Biochemist: Which surface does this 90-residue minibinder cover on the CRISPR-associated endoribonuclease Cas2 from a Thermoprotei archaeon?

The target is: MRVVVVFDIPVGYDWLRDELRERLKDFGGVFLQRSVYEIECDWSVFEKLLRVVESVLRKGAGRVDFIFPCGKCYSGIRVIGGELD

The starting binder is: SNVIYIIRIFRNGSGELVIVRILLVADEDGDDITVSVSASDADDKDLTVEELKNDKDVASFKVIDKDGKVLAVVEVDKKTMSASVFPVSS

Here is the predicted structure of the unmutated complex.
């Protein structure tokens, strides 16, 4: 399945933001744009990711959204704009 | 049918970690949107979710702990199939 991960880590918590990025990449996360990653995984792997993200957020501050688009919704995603980063 | 599932992990105004799970399901005709909300704390213990409003356009819920403290309000706009979570400080 596909999950889009959106996070908001406040200023002053760069170390936490960096840890979150590394954990998302460990689970096969692909950078979409600033503070947004995409992961293709099954539910058992996702449950592990959820526990890791909870443990990261306990260390400081911020929030994380996991969005599970349906296949039609995912195919409808439009990319507008040029190169990022 | 169209399904959107959202998990939001955030701290409320009192610094408590809250996990909210929101499922939006459009029926076969797309005319009716079913909203399901559940929540848990940082120890994965279930929190009570109380429905405040649920009509054709809007659904809203409050997330409360075992002591009756409101931790967050969830608002769903059924027309846009979007959800907002508003943390509440004690």

Structural biologist: The site comprises a beta strand, its flanking loops and nearby helices. All structures and outcomes here are computed, so they are plausible but unconfirmed by measurement.

Biochemist: How does a binder with arginine in place of Tyr5 and serine in place of Arg8 compare with the start?

Structural biologist: The start has no reliable pose, so its contacts are unknown. The variant is predicted to be far ahead, and both changes stay. Arg5 lies against target Trp43 and Phe68, pairing backbones with the latter, while Ser8 hydrogen-bonds to target Asp65. Either change could be what settles the binder's first strand.

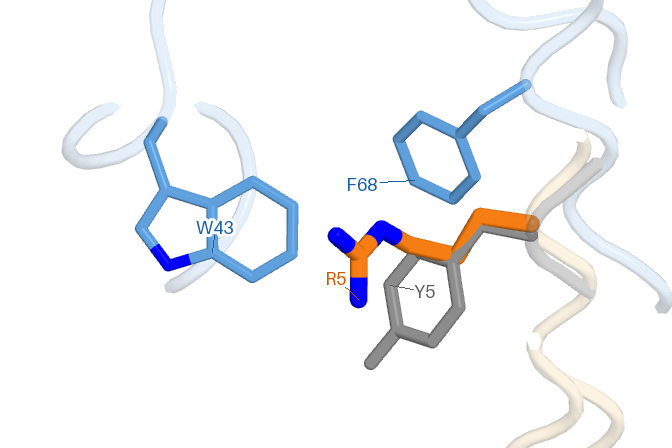
Arginine in place of Tyr5 near target Trp43 and Phe68, with the old side chain gray, the new orange and target residues blue. Each close-up shows one of several predicted models, with close polar atoms joined by dashes; the text goes by what most predictions agree on, which may be fewer bonds.

Biochemist: Does tryptophan in place of Arg5, with histidine in place of Arg11, strengthen binding?

Structural biologist: Arg5 touches target Trp43 and Phe68; Arg11 hydrogen-bonds to the target backbone at Arg58 and Gly60. No, predicted binding is weaker than for the best design so far. Trp5 misses target Trp43, His11 bonds to target Leu57 and Gly60, and binder Phe10 leaves target Arg63. The lost packing may be responsible.

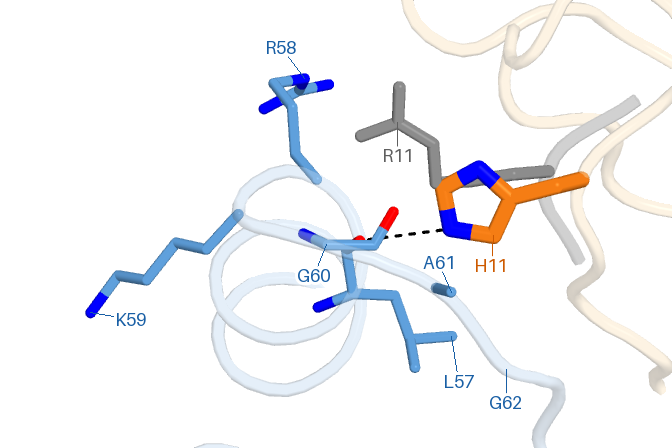
Histidine in place of Arg11, beside target Leu57 through Gly62.

Biochemist: What comes of valine in place of Arg5 and aspartate in place of Val85?

Structural biologist: Arg5 meets the target's aromatic pair, and Val85 makes a backbone hydrogen bond to target Arg63. A reduction in binding is predicted. Val5 falls short of target Trp43, and the bond to target Arg63 passes to binder Ala83. Either could matter; aspartate also tends to suit strands poorly.

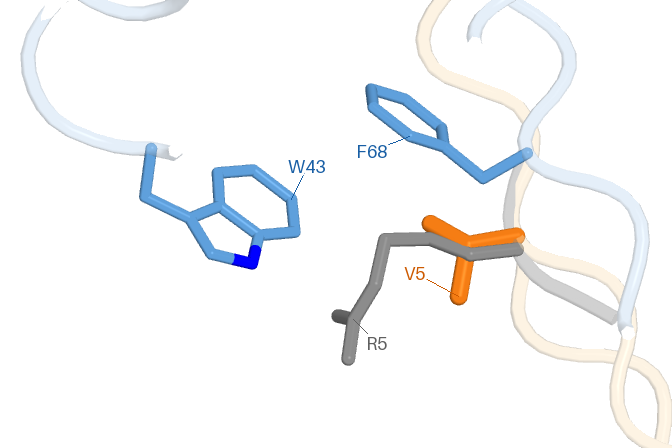
Valine in place of Arg5, near target Trp43 and Phe68.

Biochemist: What happens with phenylalanine in place of Ile7 and glutamate in place of Val85?

Structural biologist: Ile7 nestles among target Phe46, Phe66 and Phe68, while Val85 bonds to target Arg63. Modelled binding deteriorates. Phe7 additionally reaches target Trp43, but Glu85 loses the bond and forms no salt bridge. That loss, or crowding by the ring, may outweigh the extra contact.

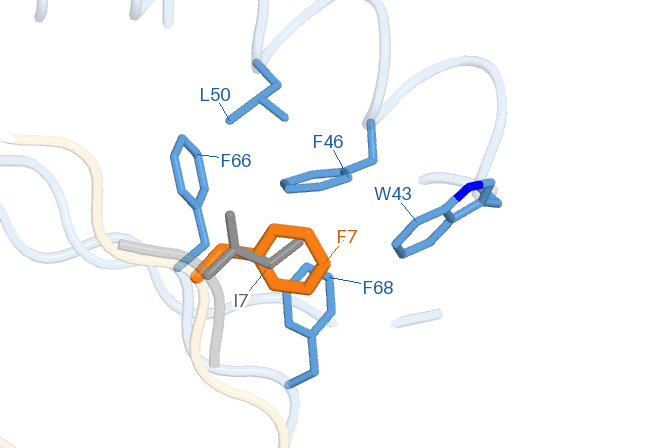
Phenylalanine in place of Ile7, among target Trp43, Phe46, Phe66 and Phe68.

Biochemist: Should alanine in place of Ile9, with tyrosine in place of Arg11, be avoided?

Structural biologist: Ile9 contacts target Leu50, Glu54, Leu57 and Val64; Arg11 bonds to backbone where the target's helix ends. Yes, predicted binding drops. Tyr11 finds bonds and packing there, but Ala9 keeps only its backbone pairing with target Val64, probably leaving a hydrophobic gap.

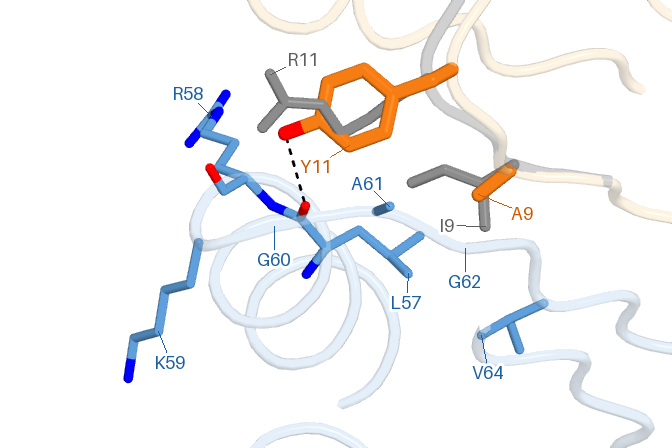
Tyrosine in place of Arg11 and alanine in place of Ile9, near target Leu57, Arg58 and Val64.

Biochemist: How does serine in place of Arg11, with asparagine in place of Leu17, stack up?

Structural biologist: Arg11 holds that helix end, and Leu17, on the binder's second strand, rests against target Glu54, Leu57 and Arg58. The prediction is roughly level, and neither change is kept. Ser11 pairs backbones with target Gly62 and Asn17 bonds to the backbone of target Glu54, perhaps offsetting lost contacts.

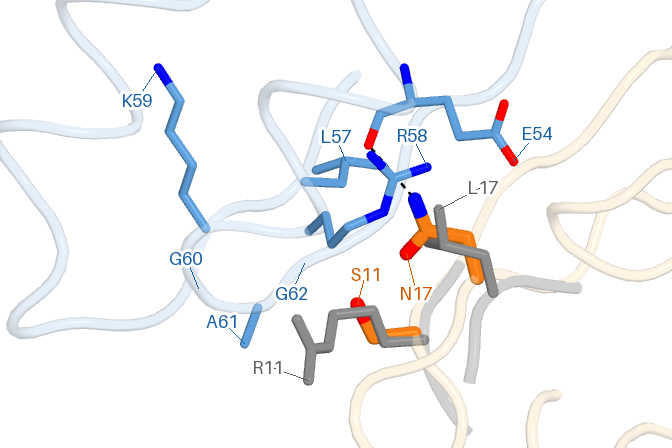
Serine in place of Arg11 and asparagine in place of Leu17, near target Glu54, Arg58 and Gly62.

Biochemist: Is binding stronger with leucine in place of Ile6 and alanine in place of Leu17?

Structural biologist: Ile6 only grazes target Phe66, whereas Leu17 leans on the target helix. No, it is expected to be weaker. Leu6 makes only glancing contacts and Ala17 hardly reaches target Glu54, suggesting that nothing replaces the helix packing.

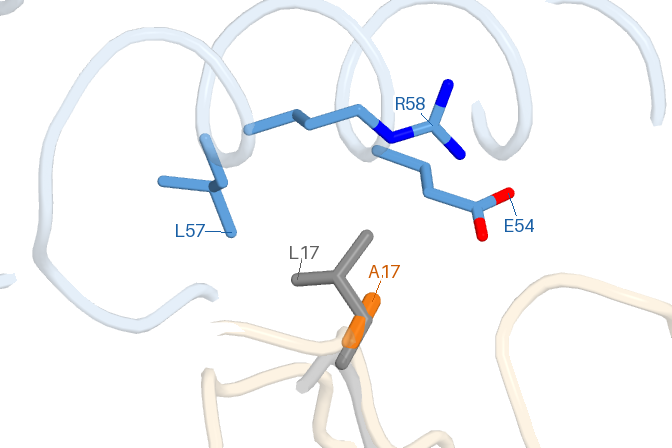
Alanine in place of Leu17, near target Glu54, Leu57 and Arg58.

Biochemist: What is the outcome of tyrosine in place of Arg11 and phenylalanine in place of Val85?

Structural biologist: Arg11 bonds to target Arg58 and Gly60, and Val85 to target Arg63. Computed binding is reduced. Both rings find packing, but position 85 loses its hydrogen bond and binder Leu17 slips off target Glu54. The added bulk may disturb the fit.

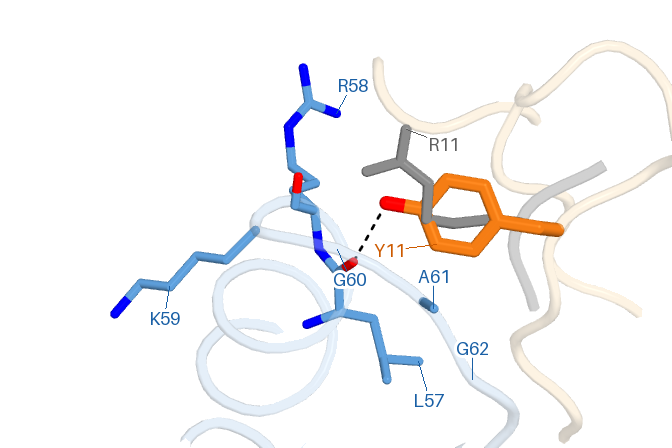
Tyrosine in place of Arg11, beside target Leu57 through Gly62.

Biochemist: What happens with histidine in place of Val3 and asparagine in place of Arg11?

Structural biologist: Val3 brushes target Phe68, Pro69 and Cys70; Arg11 holds the helix end. Predicted binding stays level, so neither is adopted. His3 pairs backbones with target Cys70, Asn11 bonds to target Leu57 and Gly60, and binder Ile4 trades target Cys73 for Ile67. These exchanges may balance.

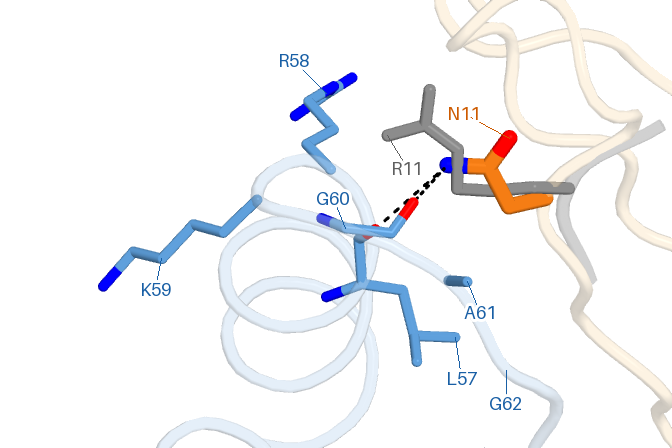
Asparagine in place of Arg11, beside target Leu57 through Gly62.

Biochemist: Should I avoid arginine in place of Phe10 with valine in place of Leu17?

Structural biologist: Phe10 lies against target Arg63, and Leu17 against the helix. Yes, modelled binding drops. Arg10 gains a salt bridge to target Asp65 but sits near the positive target Arg63. Val17 scarcely meets the helix, and binder Val85 loses its bond. Repulsion and lost contacts may both contribute.

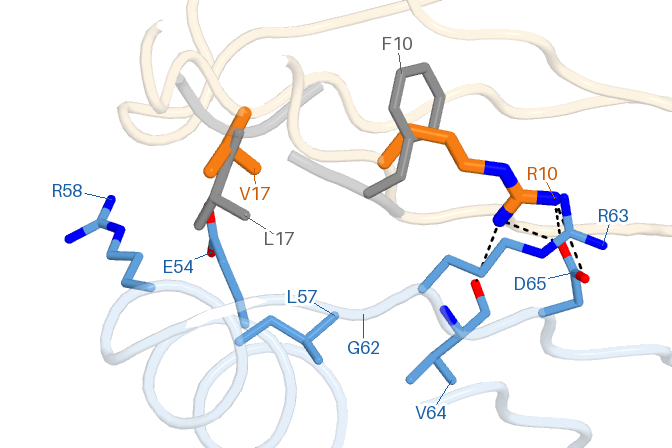
Arginine in place of Phe10 and valine in place of Leu17, near target Glu54, Arg58, Arg63 and Asp65.

Biochemist: How does tyrosine in place of Arg5, with alanine in place of Ile9, compare?

Structural biologist: Arg5 covers target Trp43 and Phe68; Ile9 spans the target's helix and strand. The variant is predicted to fall behind. Tyr5 preserves arginine's contacts while Ala9 sheds its packing, making alanine the likelier cause.

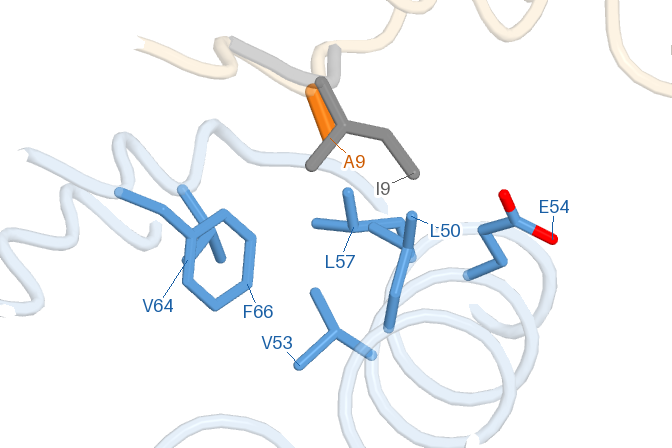
Alanine in place of Ile9, near target Leu50, Glu54, Leu57 and Val64.

Biochemist: Does methionine in place of Val3, with lysine in place of Arg11, bind more strongly?

Structural biologist: Val3 skims the target around Cys70, and Arg11 bonds to target Arg58 and Gly60. Yes, predicted binding is stronger, making this the best design so far. Met3 pairs backbones with target Cys70, while Lys11 bonds to the backbone of target Leu57, Arg58 and Gly60. Longer strand pairing could help, as could an amine facing exposed carbonyls at the helix end.

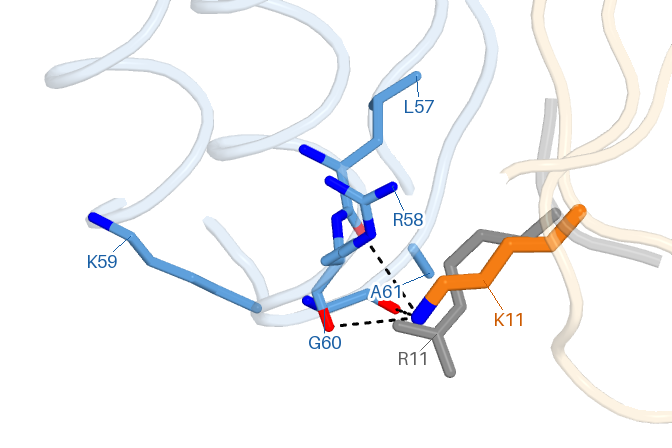
Lysine in place of Arg11, beside target Leu57 through Ala61.

Biochemist: What comes of glycine in place of Arg5 and methionine in place of Ile6?

Structural biologist: Arg5 covers the aromatic pair; Ile6 lightly touches target Phe66 and Phe68. A reduction is predicted. Met6 reaches target Asp65, but Gly5 retains only backbone pairing, and binder Met3 loses its bond to target Cys70. Flexible glycine may let the strand fray.

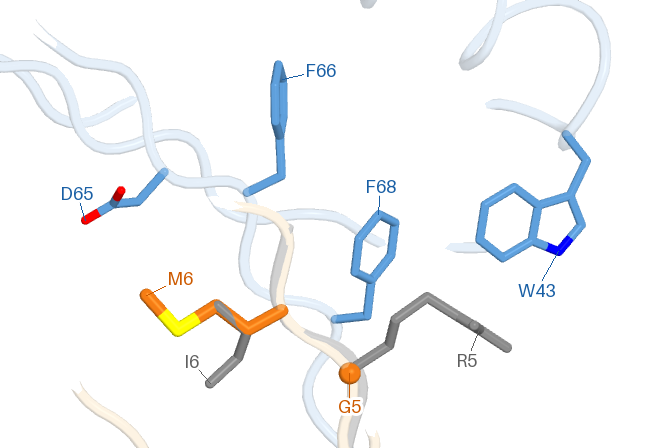
Glycine in place of Arg5 and methionine in place of Ile6, near target Trp43, Asp65 and Phe68.

Biochemist: What happens with valine in place of Ile9 and aspartate in place of Asn12?

Structural biologist: Ile9 now touches target Glu54, Leu57 and Val64; Asn12 has no lasting contact. Computed binding improves, and both carry forward. Val9 keeps packing against target Leu57 and pairing with target Val64, Asp12 stays unengaged, and binder Leu17 leaves target Leu57. These sparser contacts don't explain the gain.

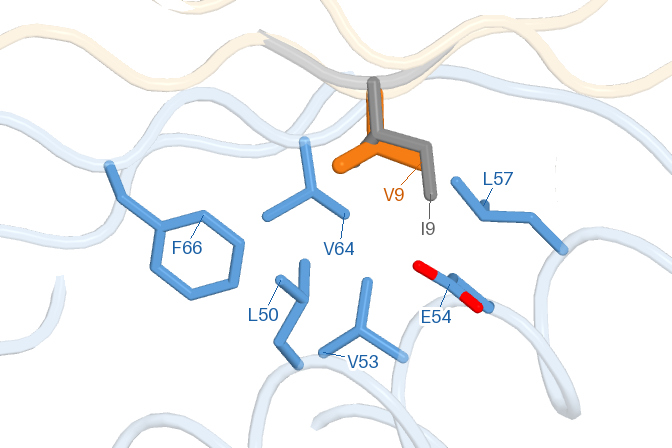
Valine in place of Ile9, near target Glu54, Leu57 and Val64.

Biochemist: Should asparagine in place of Asp31, with threonine in place of Ser40, be avoided?

Structural biologist: Neither Asp31, in a loop, nor Ser40, on the third strand, steadily touches the target. Not necessarily: the pair is predicted to be neutral, though it isn't kept. The replacements also stay clear, and a lost salt bridge between binder Asp44 and target Arg51 seems to cost little.

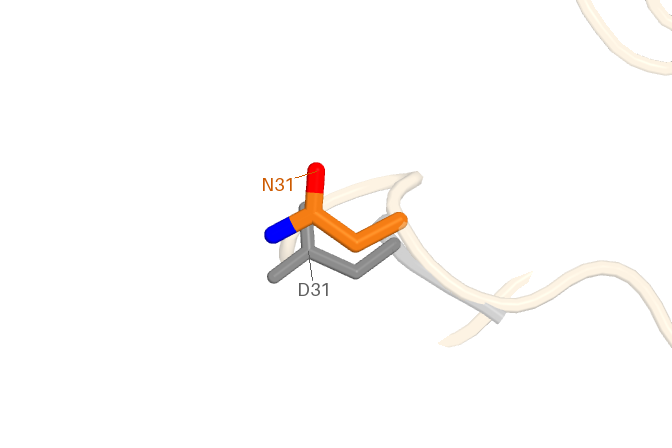
Asparagine in place of Asp31, with the old binder overlaid on the new pose and no target residue close enough to draw.

Biochemist: How does asparagine in place of Lys45, with alanine in place of Val85, stack up?

Structural biologist: Lys45, on the fourth strand, has no stable target partner; Val85 bonds to target Arg63. The variant is predicted to come out ahead, and both changes stay. Asn45 remains unengaged and Ala85 keeps the bond. Target Arg63 regains contact with binder Phe10 while leaving binder Ser8 and Pro87, a rearrangement that doesn't clearly explain the gain.

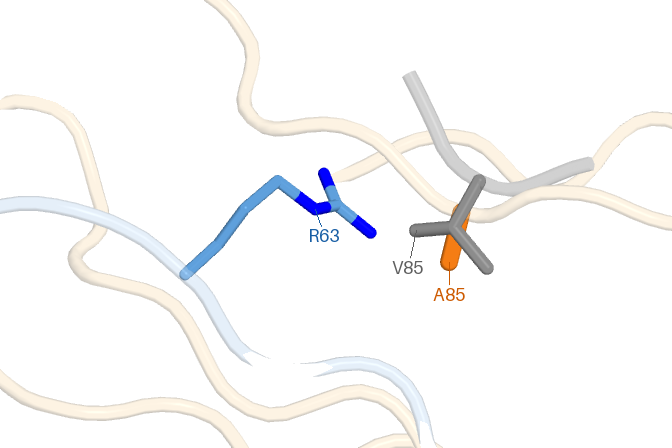
Alanine in place of Val85, near target Arg63.

Biochemist: Is binding stronger with arginine in place of Ser8 and alanine in place of Val9?

Structural biologist: Ser8 bonds to target Asp65, and Val9 rests on target Leu57. No, predicted binding is far weaker. Arg8 forms a salt bridge with target Asp65 but approaches target Arg63, Ala9 loses its packing, and binder Ala85 loses its bond. Repulsion and a hydrophobic gap plausibly combine.

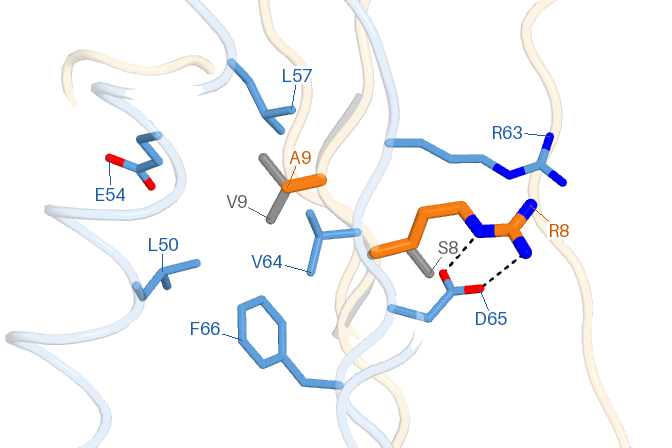
Alanine in place of Val9 and arginine in place of Ser8, near target Leu57, Arg63 and Asp65.

Biochemist: What is the outcome of phenylalanine in place of Ile6 and valine in place of Phe86?

Structural biologist: Ile6 grazes target Phe66 and Ile67, and Phe86 grazes target Arg63. No meaningful shift is predicted, and neither is kept. Phe6 settles against target Ile67 while Val86 remains marginal, suggesting that these positions are peripheral.

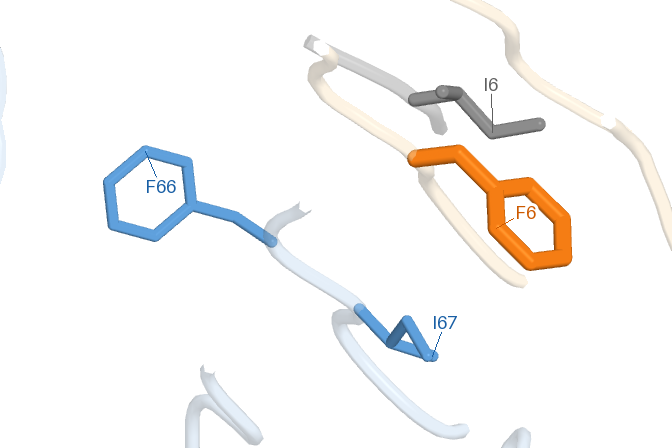
Phenylalanine in place of Ile6, near target Phe66 and Ile67.

Biochemist: Which design is best overall?

Structural biologist: The binder carrying Met3, Arg5, Ser8, Val9, Lys11, Asp12, Asn45 and Ala85 has a confidently modelled interface and is predicted to bind far better than the start.

Its sequence is: SNMIRIISVFKDGSGELVIVRILLVADEDGDDITVSVSASDADDNDLTVEELKNDKDVASFKVIDKDGKVLAVVEVDKKTMSASAFPVSS

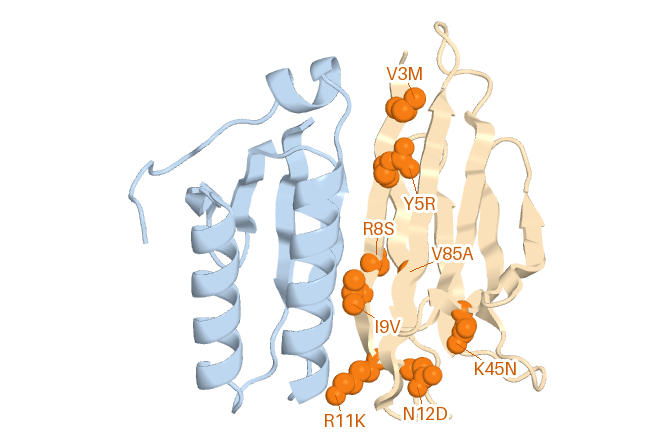
The final complex, with the target pale blue, the binder pale orange and side chains that differ from the start as orange spheres.

Biochemist: So what does this target want from a binder?

Structural biologist: The predictions favor a strand whose positions 3, 5, 7 and 9 pair backbones with target Cys70, Phe68, Phe66 and Val64. On the binder, they favor arginine at 5 reaching target Trp43, isoleucine at 7 among the phenylalanines, small polar serine at 8, a branched hydrophobic residue at 9, phenylalanine at 10 and lysine at 11 for the helix end. Binder Leu17 and Ile19 cover the helix, and small Ala85 bonds to target Arg63.

They disfavor binder arginine at 8 or 10, alanine at 9, small nonpolar residues at 17, acidic or bulky residues at 85, and residues at 5 that miss target Trp43. Because the changes come in pairs, each single-residue preference remains an inference.